Antibody Fv variants against a Mu-like prophage FluMu N-terminal domain-containing protein

The target is a Mu-like prophage FluMu N-terminal domain-containing protein from bacterium ADurb.Bin236, possibly a single domain of it: MIKIRNLTPGILHIPAAKLRLQGNAVTGVPEITPEIKKQIDAGRIAVVTDEEAAKAPAPKLPAPPADYQKLDEADAIEFVEDATDPKVIQTILQTEQRGSVIKALKERLKEIGDARK

The starting Fv, with heavy chain (HC) and light chain (LC) each numbered sequentially: VH: EVQLAESGGGLVQPGGSLRLSCAASGFTLSDYFMHWVRQVTGNGLEWVSTIWTKGSIDYSDSVKGRFTVSRENAKNALFLQINGLRAGDTAVYYCAREPDEDIKEEGLWGRGTLVTVSS VL: DIQMTQSPSSLSASLGDRVTITCRASQTVNRFLNWYQQKPGKAPKLLIYGASNLEIGVPSRFSGSGSGTDFTLTISSLQPEDFATYYCQQDNILQPWTFGQGTRLEIK

The two are predicted to dock like this:
């Protein structure tokens, strides 16, 4: 068995290989098929040793919508103000660079936290 | 052009009170996260309080229940009411604004106002 | 609260030296780590935000790096105006601001 890890933050689905991997998940496969190799070449999957697989990072949180990065500032703020999952907001904050959107993300996360108290 | 000016510091006896003011000019104070930070002379910086743009307020545990932040948008000013003062509250008190990365404006701190609690 | 530990607490250096100051967080702050410079009698001045972004007007000899828990401020060639105290500060949105204890940089 060859062990592979999903290096992307979201669910990686390879229908031809009958694989569905959550972000950062490790699974065993009997061989590296062409479909799996395509993902390795794209940097979305890595072959890992048993030692590397046992040293798994924390489970990945739900990814934001696939088209989030295409939203302009105003549309991104609107999305953030409607968001209800603090883990999605935290995921976006890891890479968001627009100062006004970062402010909206922080304020929304504060709002959600205050409501749960 | 863009400035913060603290005032209201002074000498006070233990258990006393002061009202610190932070006047903003050149920007709208309510558009930014605003902070109170204090510094004992020759020592490090200690966060005191944050007011969020929508008006929610957080306090450090060391001041909770004794300090109250308020914001008066008509005056473009932030206030810190400090009650039940102790020797450990002696510090220079700064107000600070988050940087505006979209307009490439720097982060902004006032010059501070000194609060001295005599024992 | 997230505790920030700076190293070293004080440092003597000569003009032209490369200086490195480190900051360690007790838990991850992602990239939300700021560096400040403070001179006696003055308010702190923001140098670096988001671990590695230079604030407006800050000379390019200053740089920041790191993410998660381990961060570094580097001054590539020390100038006379760089003798000051430096603070790291986290502003991770889940935690109140916390500052490192400071690093005093003095002329050797």
């Amino acid at each position: 068995m060859i062990k592979i890890r999903n290096l992307t933050p979201g669910i990686l689905h390879i229908p031809a290989a009958k694989l569905r991997l959550q972000g950062n998940a490790v699974t065993g496969v009997p061989e590296i098929t062409p479909e799996i190799k395509k993902q390795i070449d794209a940097g979305r999957i890595a072959v890992v040793t048993d030692e590397e697989a046992a040293k798994a990072p924390a489970p990945k949180l739900p990814a934001p919508p696939a088209d989030y990065q295409k939203l302009d500032e105003a549309d991104a703020i609107e999305f953030v103000e409607d968001a209800t999952d603090p883990k999605v907001i935290q995921t976006i904050l890891q890479t968001e660079q627009r100062g006004s959107v970062i402010k909206a993300l922080k304020e929304r996360l504060k709002e959600i936290g205050d409501a749960r108290k | 052009e863009v400035q913060l000016a603290e005032s209201g510091g002074g000498l006070v006896q233990p258990g006393g009170s002061l009202r610190l003011s932070c006047a903003a000019s050149g920007f709208t104070l309510s558009d930014y996260f605003m902070h109170w930070v204090r510094q004992v002379t020759g020592n490090g910086l200690e966060w005191v309080s944050t007011i969020w743009t929508k008006g929610s307020i957080d306090y450090s545990d060391s001041v909770k229940g004794r300090f109250t932040v308020s914001r008066e948008n008509a005056k473009n000013a932030l206030f810190l009411q400090i009650n039940g003062l102790r020797a450990g509250d002696t510090a220079v008190y700064y107000c600070a604004r988050e940087p505006d990365e979209d307009i490439k404006e720097e982060g902004l701190w006032g010059r501070g106002t000194l609060v001295t609690v005599s024992s | 609260d997230i505790q920030m530990t700076q190293s070293p607490s004080s440092l003597s250096a000569s003009l032209g030296d490369r200086v490195t100051i480190t900051c360690r967080a007790s838990q991850t702050v992602n990239r939300f780590l700021n560096w400040y410079q403070q001179k006696p009698g003055k308010a702190p001045k923001l140098l670096i935000y988001g671990a590695s972004n230079l604030e407006i007007g800050v000379p390019s000899r200053f740089s920041g790096s790191g993410s998660g828990t381990d961060f570094t401020l580097t001054i590539s060639s020390l100038q006379p105006e760089d003798f000051a105290t430096y603070y790291c500060q986290q502003d991770n949105i889940l935690q109140p601001w916390t500052f490192g204890q400071g690093t005093r940089l003095e002329i050797k």

All structures and binding effects here are computed and would need confirming by experiment.

The first variant changes the starting design, our initial baseline, by HC W to Q at position 52, E to D at 98 and D to N at 102. HC W52, in CDR-H2, lies against target K106, E107 and K110. In CDR-H3, E98 grazes target K106, and D102 hydrogen-bonds to the backbone of target G99 and S100, close to the like-charged E73. According to the prediction, this variant binds far worse than the baseline. It has no reliable placement, so any cause is a guess, but glutamine may be too polar to replace the ring's packing.

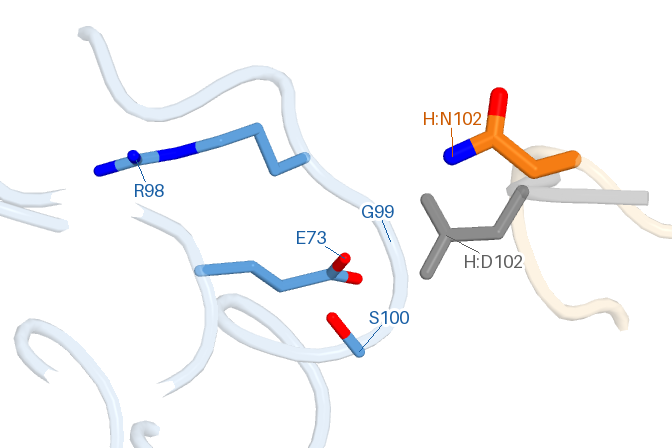
HC D to N at 102, with the old side chain gray, the new one orange and target E73, R98, G99 and S100 blue. The close-ups each come from a single predicted structure, whose polar contacts are dashed; the text goes by what most predictions agree on, which may be fewer bonds.

Next come HC F to Y at position 33 (CDR-H1) and S to Y at 56 (CDR-H2). HC F33 rests on target K103, K106 and E107, and HC S56 hydrogen-bonds to target D114. Predicted affinity drops sharply relative to the baseline. The binding mode is uncertain; both mutations add bulk, which may not fit against this helix.

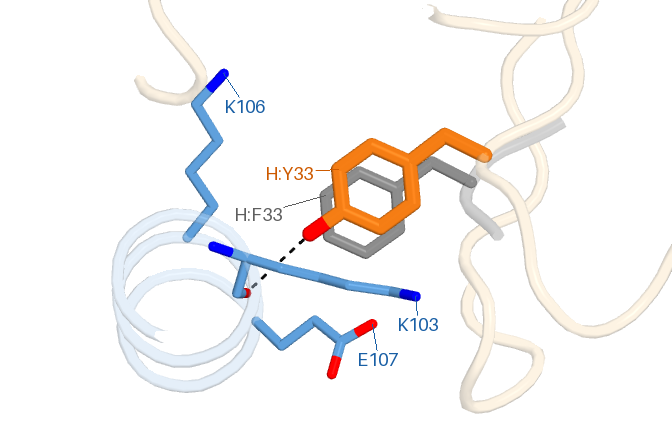
HC F to Y at 33, with target K103, K106 and E107.

Another variant combines HC F to E at position 33, HC S to G at 56 and LC L to Q at 94. The HC residues make the contacts just described, and LC L94, in CDR-L3, touches target L109. Computed affinity following these mutations turns out lower. No dependable complex emerges, though trading two hydrophobic side chains for polar ones plausibly costs packing.

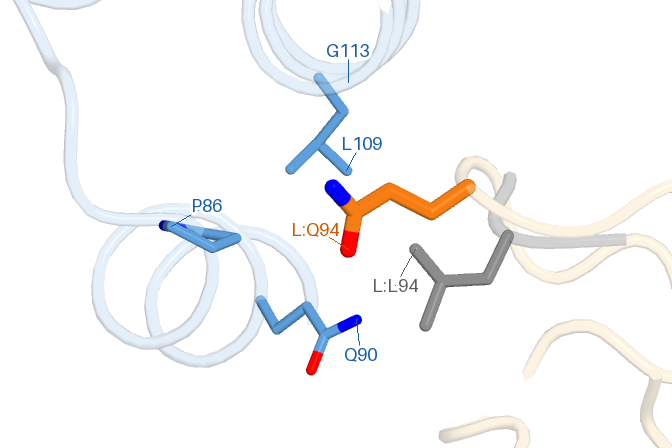
LC L to Q at 94, with target P86, Q90, L109 and G113.

HC S to R at position 56 is paired with LC R to Y at 31. HC S56 bonds to target D114, while LC R31, in CDR-L1, hydrogen-bonds to the backbone of target L93, Q94 and E96. It seems from the model that this variant binds much less strongly than the baseline. Its placement is unresolved. Arginine can donate to several carbonyls at a helix end, which tyrosine probably cannot reproduce.

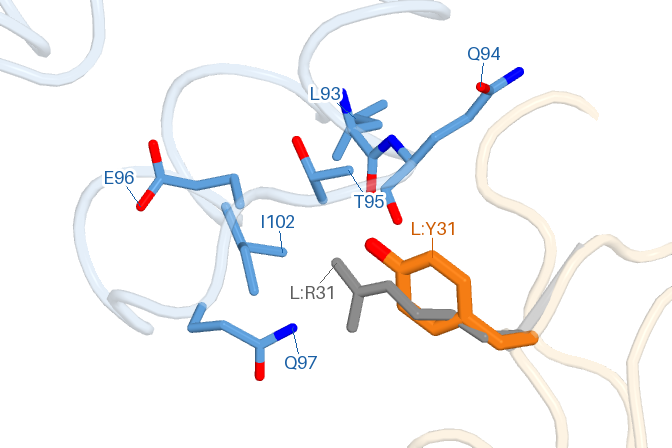
LC R to Y at 31, with target L93, Q94, T95, E96, Q97 and I102.

The next set is HC S to L at position 56, HC E to D at 98 and LC N to Y at 92 (CDR-L3). HC S56 bonds to target D114, HC E98 grazes target K106, and LC N92 has no consistent contact. For this variant, we'd expect stronger binding than the baseline's, and it becomes the new baseline. HC L56 lies along target K110 and E111, HC D98 forms a salt bridge with target K103, and LC Y92 brushes target Q94. HC P99 and D100 also reach target K103, and LC D91 bonds to target K106, while HC F33 loses that contact. Leucine may suit the aliphatic stems of the charged residues. HC D98 was also in the first variant, so it is no guarantee of a gain.

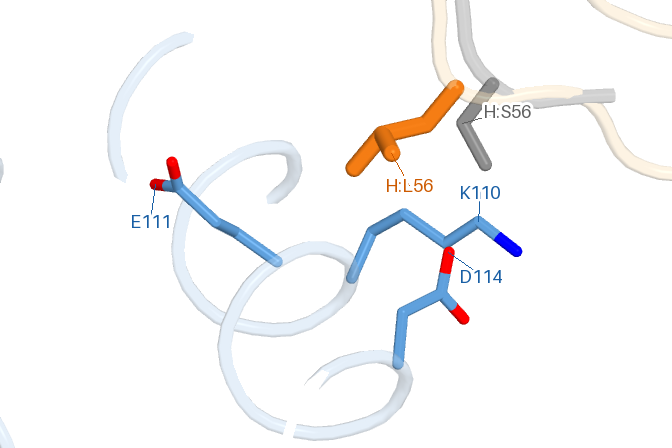
HC S to L at 56, with target K110, E111 and D114.

On this baseline come HC D to L at position 102 and LC F to D at 32 (CDR-L1). HC D102 touches target R98 and hydrogen-bonds to G99 and S100; LC F32 sits against target L93, I102 and K106. The prediction has this variant binding far worse than the baseline. Without a trustworthy structure, the likely explanation is a double mismatch: a hydrocarbon where hydrogen bonds were, and a charge on a hydrophobic patch.

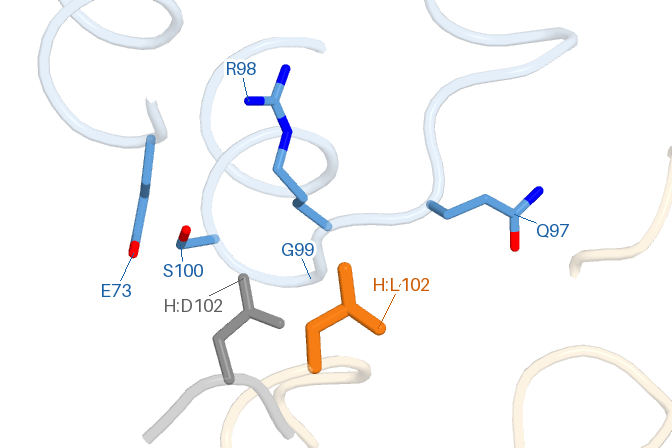
HC D to L at 102, with target E73, Q97, R98, G99 and S100.

The following variant has HC K to Y at position 54, HC L to Y at 56 and LC R to N at 31. HC K54, in CDR-H2, contacts target E107 and forms a salt bridge with E111. HC L56 covers target K110 and E111, and LC R31 holds the backbone of target L93, Q94 and E96. Modelled affinity is greatly decreased relative to the baseline. The complex is poorly defined, perhaps because two positive charges suited to these acidic and carbonyl groups are gone.

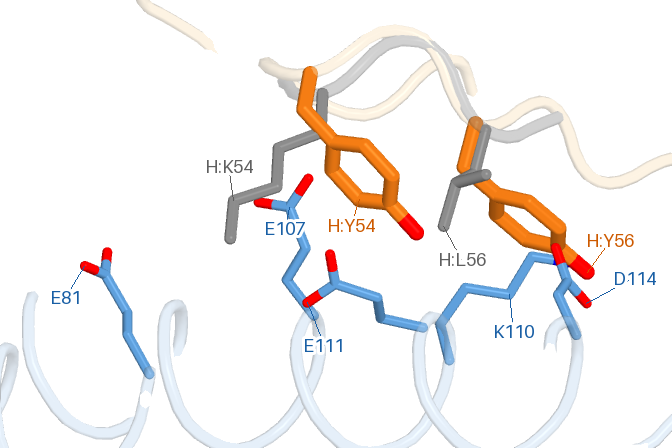
HC K to Y at 54 and L to Y at 56, with target E81, E107, K110, E111 and D114.

Next are HC P to I at position 99, HC D to H at 100 and LC F to P at 32. In CDR-H3, P99 bonds to target K103 through its backbone and D100 leans on the same lysine; LC F32 covers target L93, I102 and K106. Predicted affinity turns out much lower. No clear binding mode is found. Removing one proline and adding another could reshape both loops, and an acid beside target K103 is lost as well.

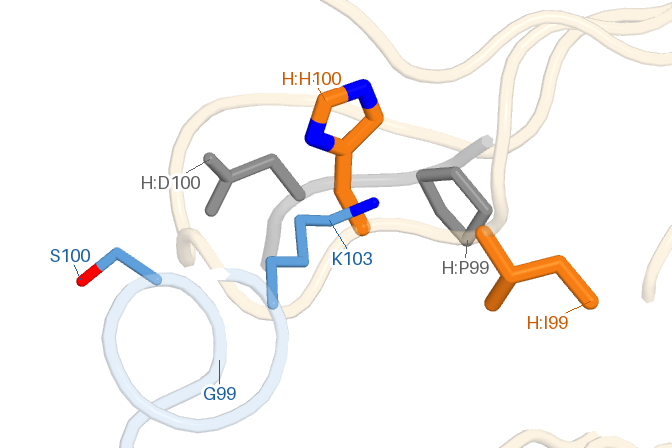
HC D to H at 100 and P to I at 99, with target G99, S100 and K103.

HC F to I at position 33 comes with HC D to E at 102 and LC R to D at 31. HC F33 now touches target K103 and E107, HC D102 bonds to target G99 and S100, and LC R31 to the backbone around target Q94. This variant seems, in the model, to bind far less strongly than the baseline. Its position on the target is unreliable. Aspartate cannot donate arginine's hydrogen bonds, and the longer glutamate may overshoot its partners.

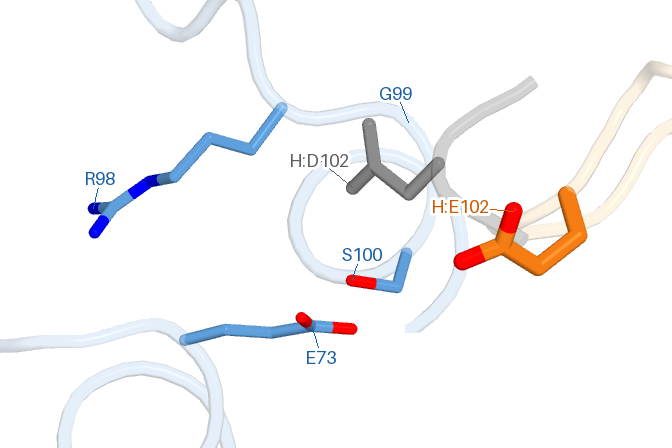
HC D to E at 102, with target E73, R98, G99 and S100.

Another pair is HC W to L at position 52 and LC L to T at 94. HC W52 lies on target K106, E107 and K110, while LC L94 has no lasting contact in this baseline. We'd expect stronger binding than the baseline's, and both mutations are carried forward. HC L52 keeps target E107 and K110, and LC T94 meets target L109. Together with the earlier glutamine variant, this suggests that HC 52 needs nonpolar surface more than a large ring, although neither substitution is tested alone.

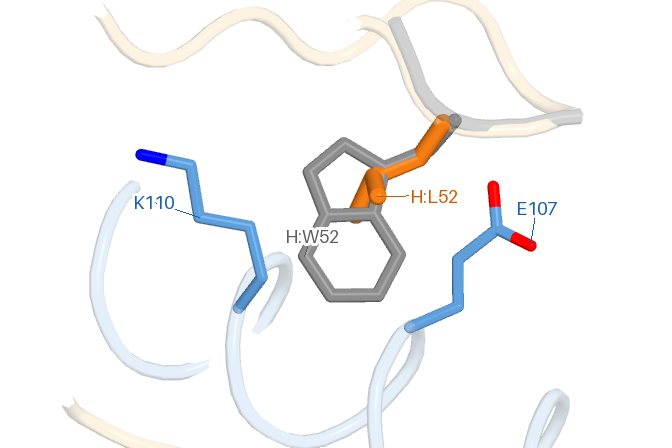
HC W to L at 52, with target E107 and K110.

The next variant carries HC F to V at position 33, LC N to S at 30 (CDR-L1) and LC I to V at 93 (CDR-L3). HC F33 rests on target K103, K106 and E107, LC N30 skims target Q94, and LC I93 touches target Q90 and L109. According to the prediction, it binds far worse than the baseline. The model cannot place it securely; all three side chains shrink, which may leave gaps.

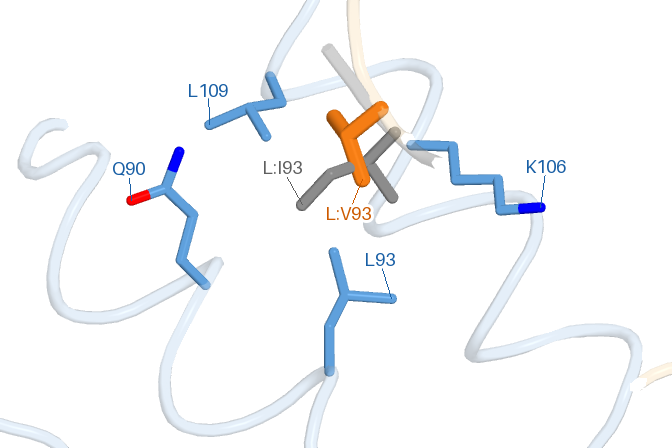
LC I to V at 93, with target Q90, L93, K106 and L109.

Then come HC Y to F at position 32 (CDR-H1), HC E to S at 106 (CDR-H3) and LC W to Y at 97 (CDR-L3). HC Y32 only brushes target K103, and the other two make no regular contact. Computed affinity is increased relative to the baseline, and this variant replaces it. The new residues touch no more than the old ones, so their own contacts do not explain the gain. The effect may be indirect: the Fv shifts, bringing HC T53 onto target K103, HC E101 onto target I102 and LC Y92 onto target L109.

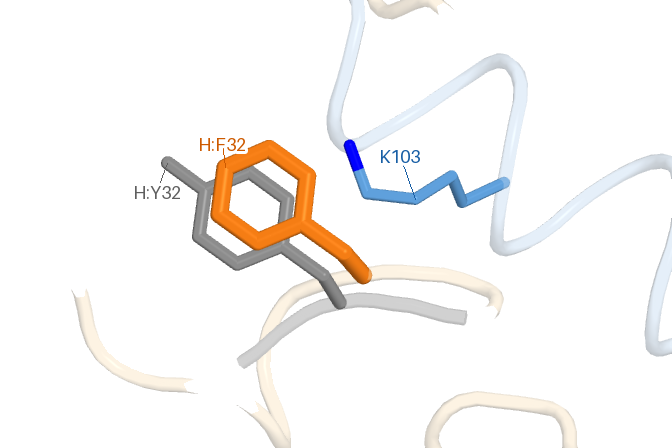
HC Y to F at 32, with target K103.

The next set is HC D to S at position 31 (CDR-H1), with LC N to K at 53 (CDR-L2), I to L at 93 and Q to G at 95 (CDR-L3). HC D31 grazes target K103, and none of the three LC residues has a stable contact at this point. Predicted affinity following these mutations turns out higher, so all four join the baseline. LC K53 hydrogen-bonds to target Q97 and LC L93 nestles against target Q90 and L109, while HC S31 still grazes target K103 and LC G95 stays clear. HC I57 gains a backbone bond to target K110. The added contacts may outweigh several losses, including the salt bridge from HC K54 to target E111.

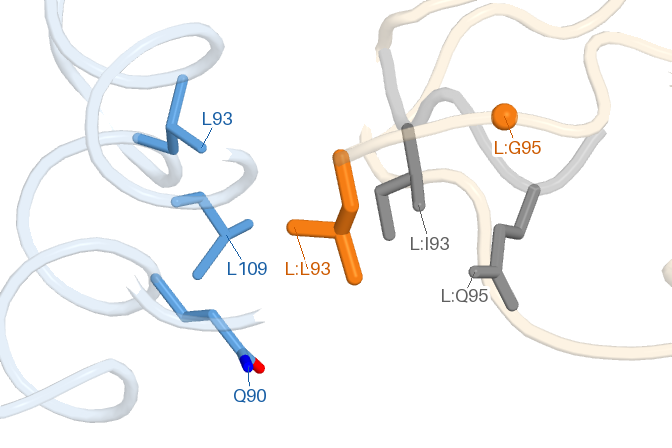
LC I to L at 93 and Q to G at 95, with target Q90, L93 and L109.

Another variant has HC I to T at position 57 (CDR-H2), I to T at 103 and K to G at 104 (both CDR-H3). Only HC I57 contacts the target, through its backbone bond to K110. In the model it seems to bind about as strongly as the baseline, which is kept. HC T57 preserves that bond and the other two remain out of contact, though HC D102 loses some packing with target S100. These three side chains probably contribute little.

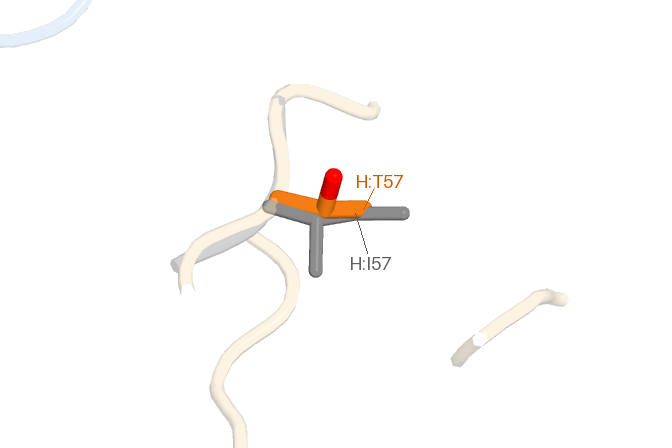
HC I to T at 57, with no target residue near enough to draw.

Next are HC F to G at position 33, T to S at 53 (CDR-H2) and D to S at 100. HC F33 covers target K103, K106 and E107, HC T53 hydrogen-bonds to target E107, and HC D100 now forms a salt bridge with target K103. We'd expect much weaker binding than the baseline's. HC S53 keeps the bonds to target E107 and adds one to K103, but HC G33 and S100 lose touch with the target. HC K54 and D102 also lose backbone hydrogen bonds. The missing ring and salt bridge are the likeliest causes.

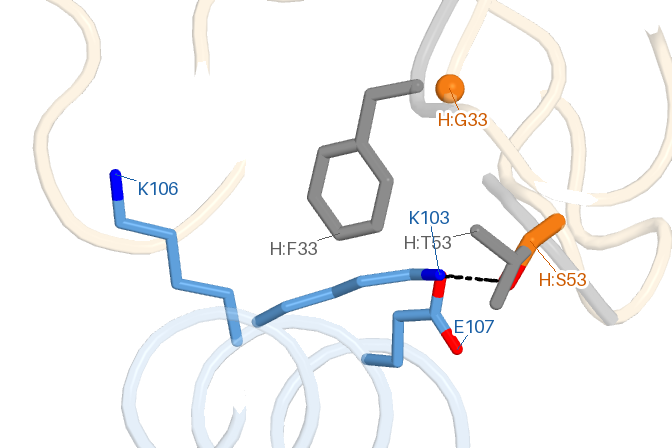
HC T to S at 53 and F to G at 33, with target K103, K106 and E107.

A further variant combines HC L to M at position 56 and P to W at 99 with LC Y to L at 92 and T to Y at 94. HC L56 lies on target K110 and E111, and HC P99 is now out of contact. LC Y92 hydrogen-bonds to target Q94, and LC T94 touches target L109 and K110. According to the prediction, it binds worse than the baseline. HC M56 adds target E107, HC W99 touches nothing, LC L92 swaps the hydrogen bond for contact with target L109, and LC Y94 loses both partners. Some contacts form elsewhere, but HC I57 loses its bond to target K110. Tyrosine may be too large at LC 94.

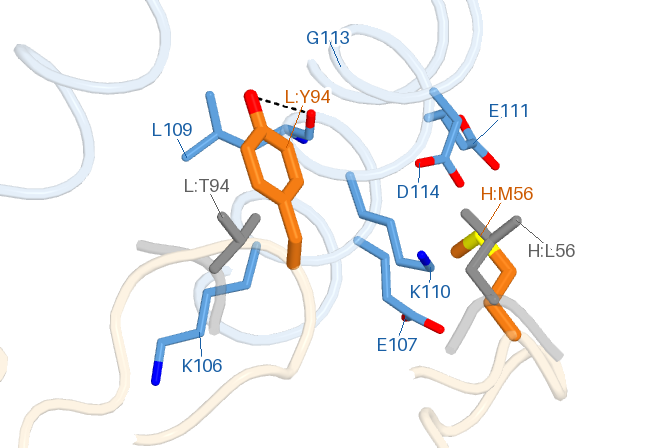
HC L to M at 56 and LC T to Y at 94, with target K106, E107, L109, K110, E111 and D114.

The best design overall is the baseline reached on adding HC S31 and LC K53, L93 and G95. It is predicted to bind far better than the start, with moderate confidence in the interface: VH: EVQLAESGGGLVQPGGSLRLSCAASGFTLSSFFMHWVRQVTGNGLEWVSTILTKGLIDYSDSVKGRFTVSRENAKNALFLQINGLRAGDTAVYYCARDPDEDIKESGLWGRGTLVTVSS VL: DIQMTQSPSSLSASLGDRVTITCRASQTVNRFLNWYQQKPGKAPKLLIYGASKLEIGVPSRFSGSGSGTDFTLTISSLQPEDFATYYCQQDYLTGPYTFGQGTRLEIK

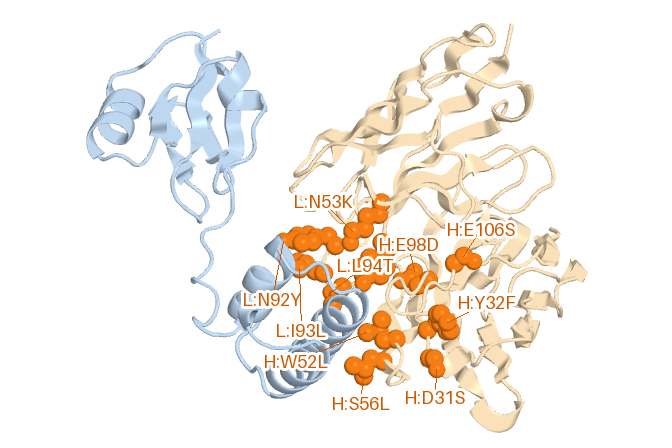
The final complex, with the target pale blue, the binder pale orange and side chains that differ from the start as orange spheres.

The predictions favor a binder that lays nonpolar side chains along the target helix from G99 to E111 and pairs with its charges. Because mutations always come in groups, these preferences are inferences. HC F33 covers target K103, K106 and E107, and LC F32 covers target L93, I102 and K106. Leucine suits HC 52, HC 56 and LC 93, with a compact threonine at LC 94 beside target L109. Aspartates at HC 58, HC 100 and LC 91 pair with target K110, K103 and K106, respectively. HC T53 bonds to target E107, HC K54 pairs with target E81, and HC D102 bonds to target G99 and S100 despite the nearby E73. LC R31 holds the backbone of target L93, Q94 and E96, flanked by hydrogen bonds from LC N30 and Y92 to target Q94 and from LC K53 to target Q97.

The predictions argue against replacing HC F33, HC D102, LC R31 or LC F32, since every variant that does so fares worse, even with similar side chains. Tyrosine at HC 56 or LC 94 and loss of the acid at HC 100 also look unfavorable, whereas HC 57, 103 and 104 appear tolerant of change.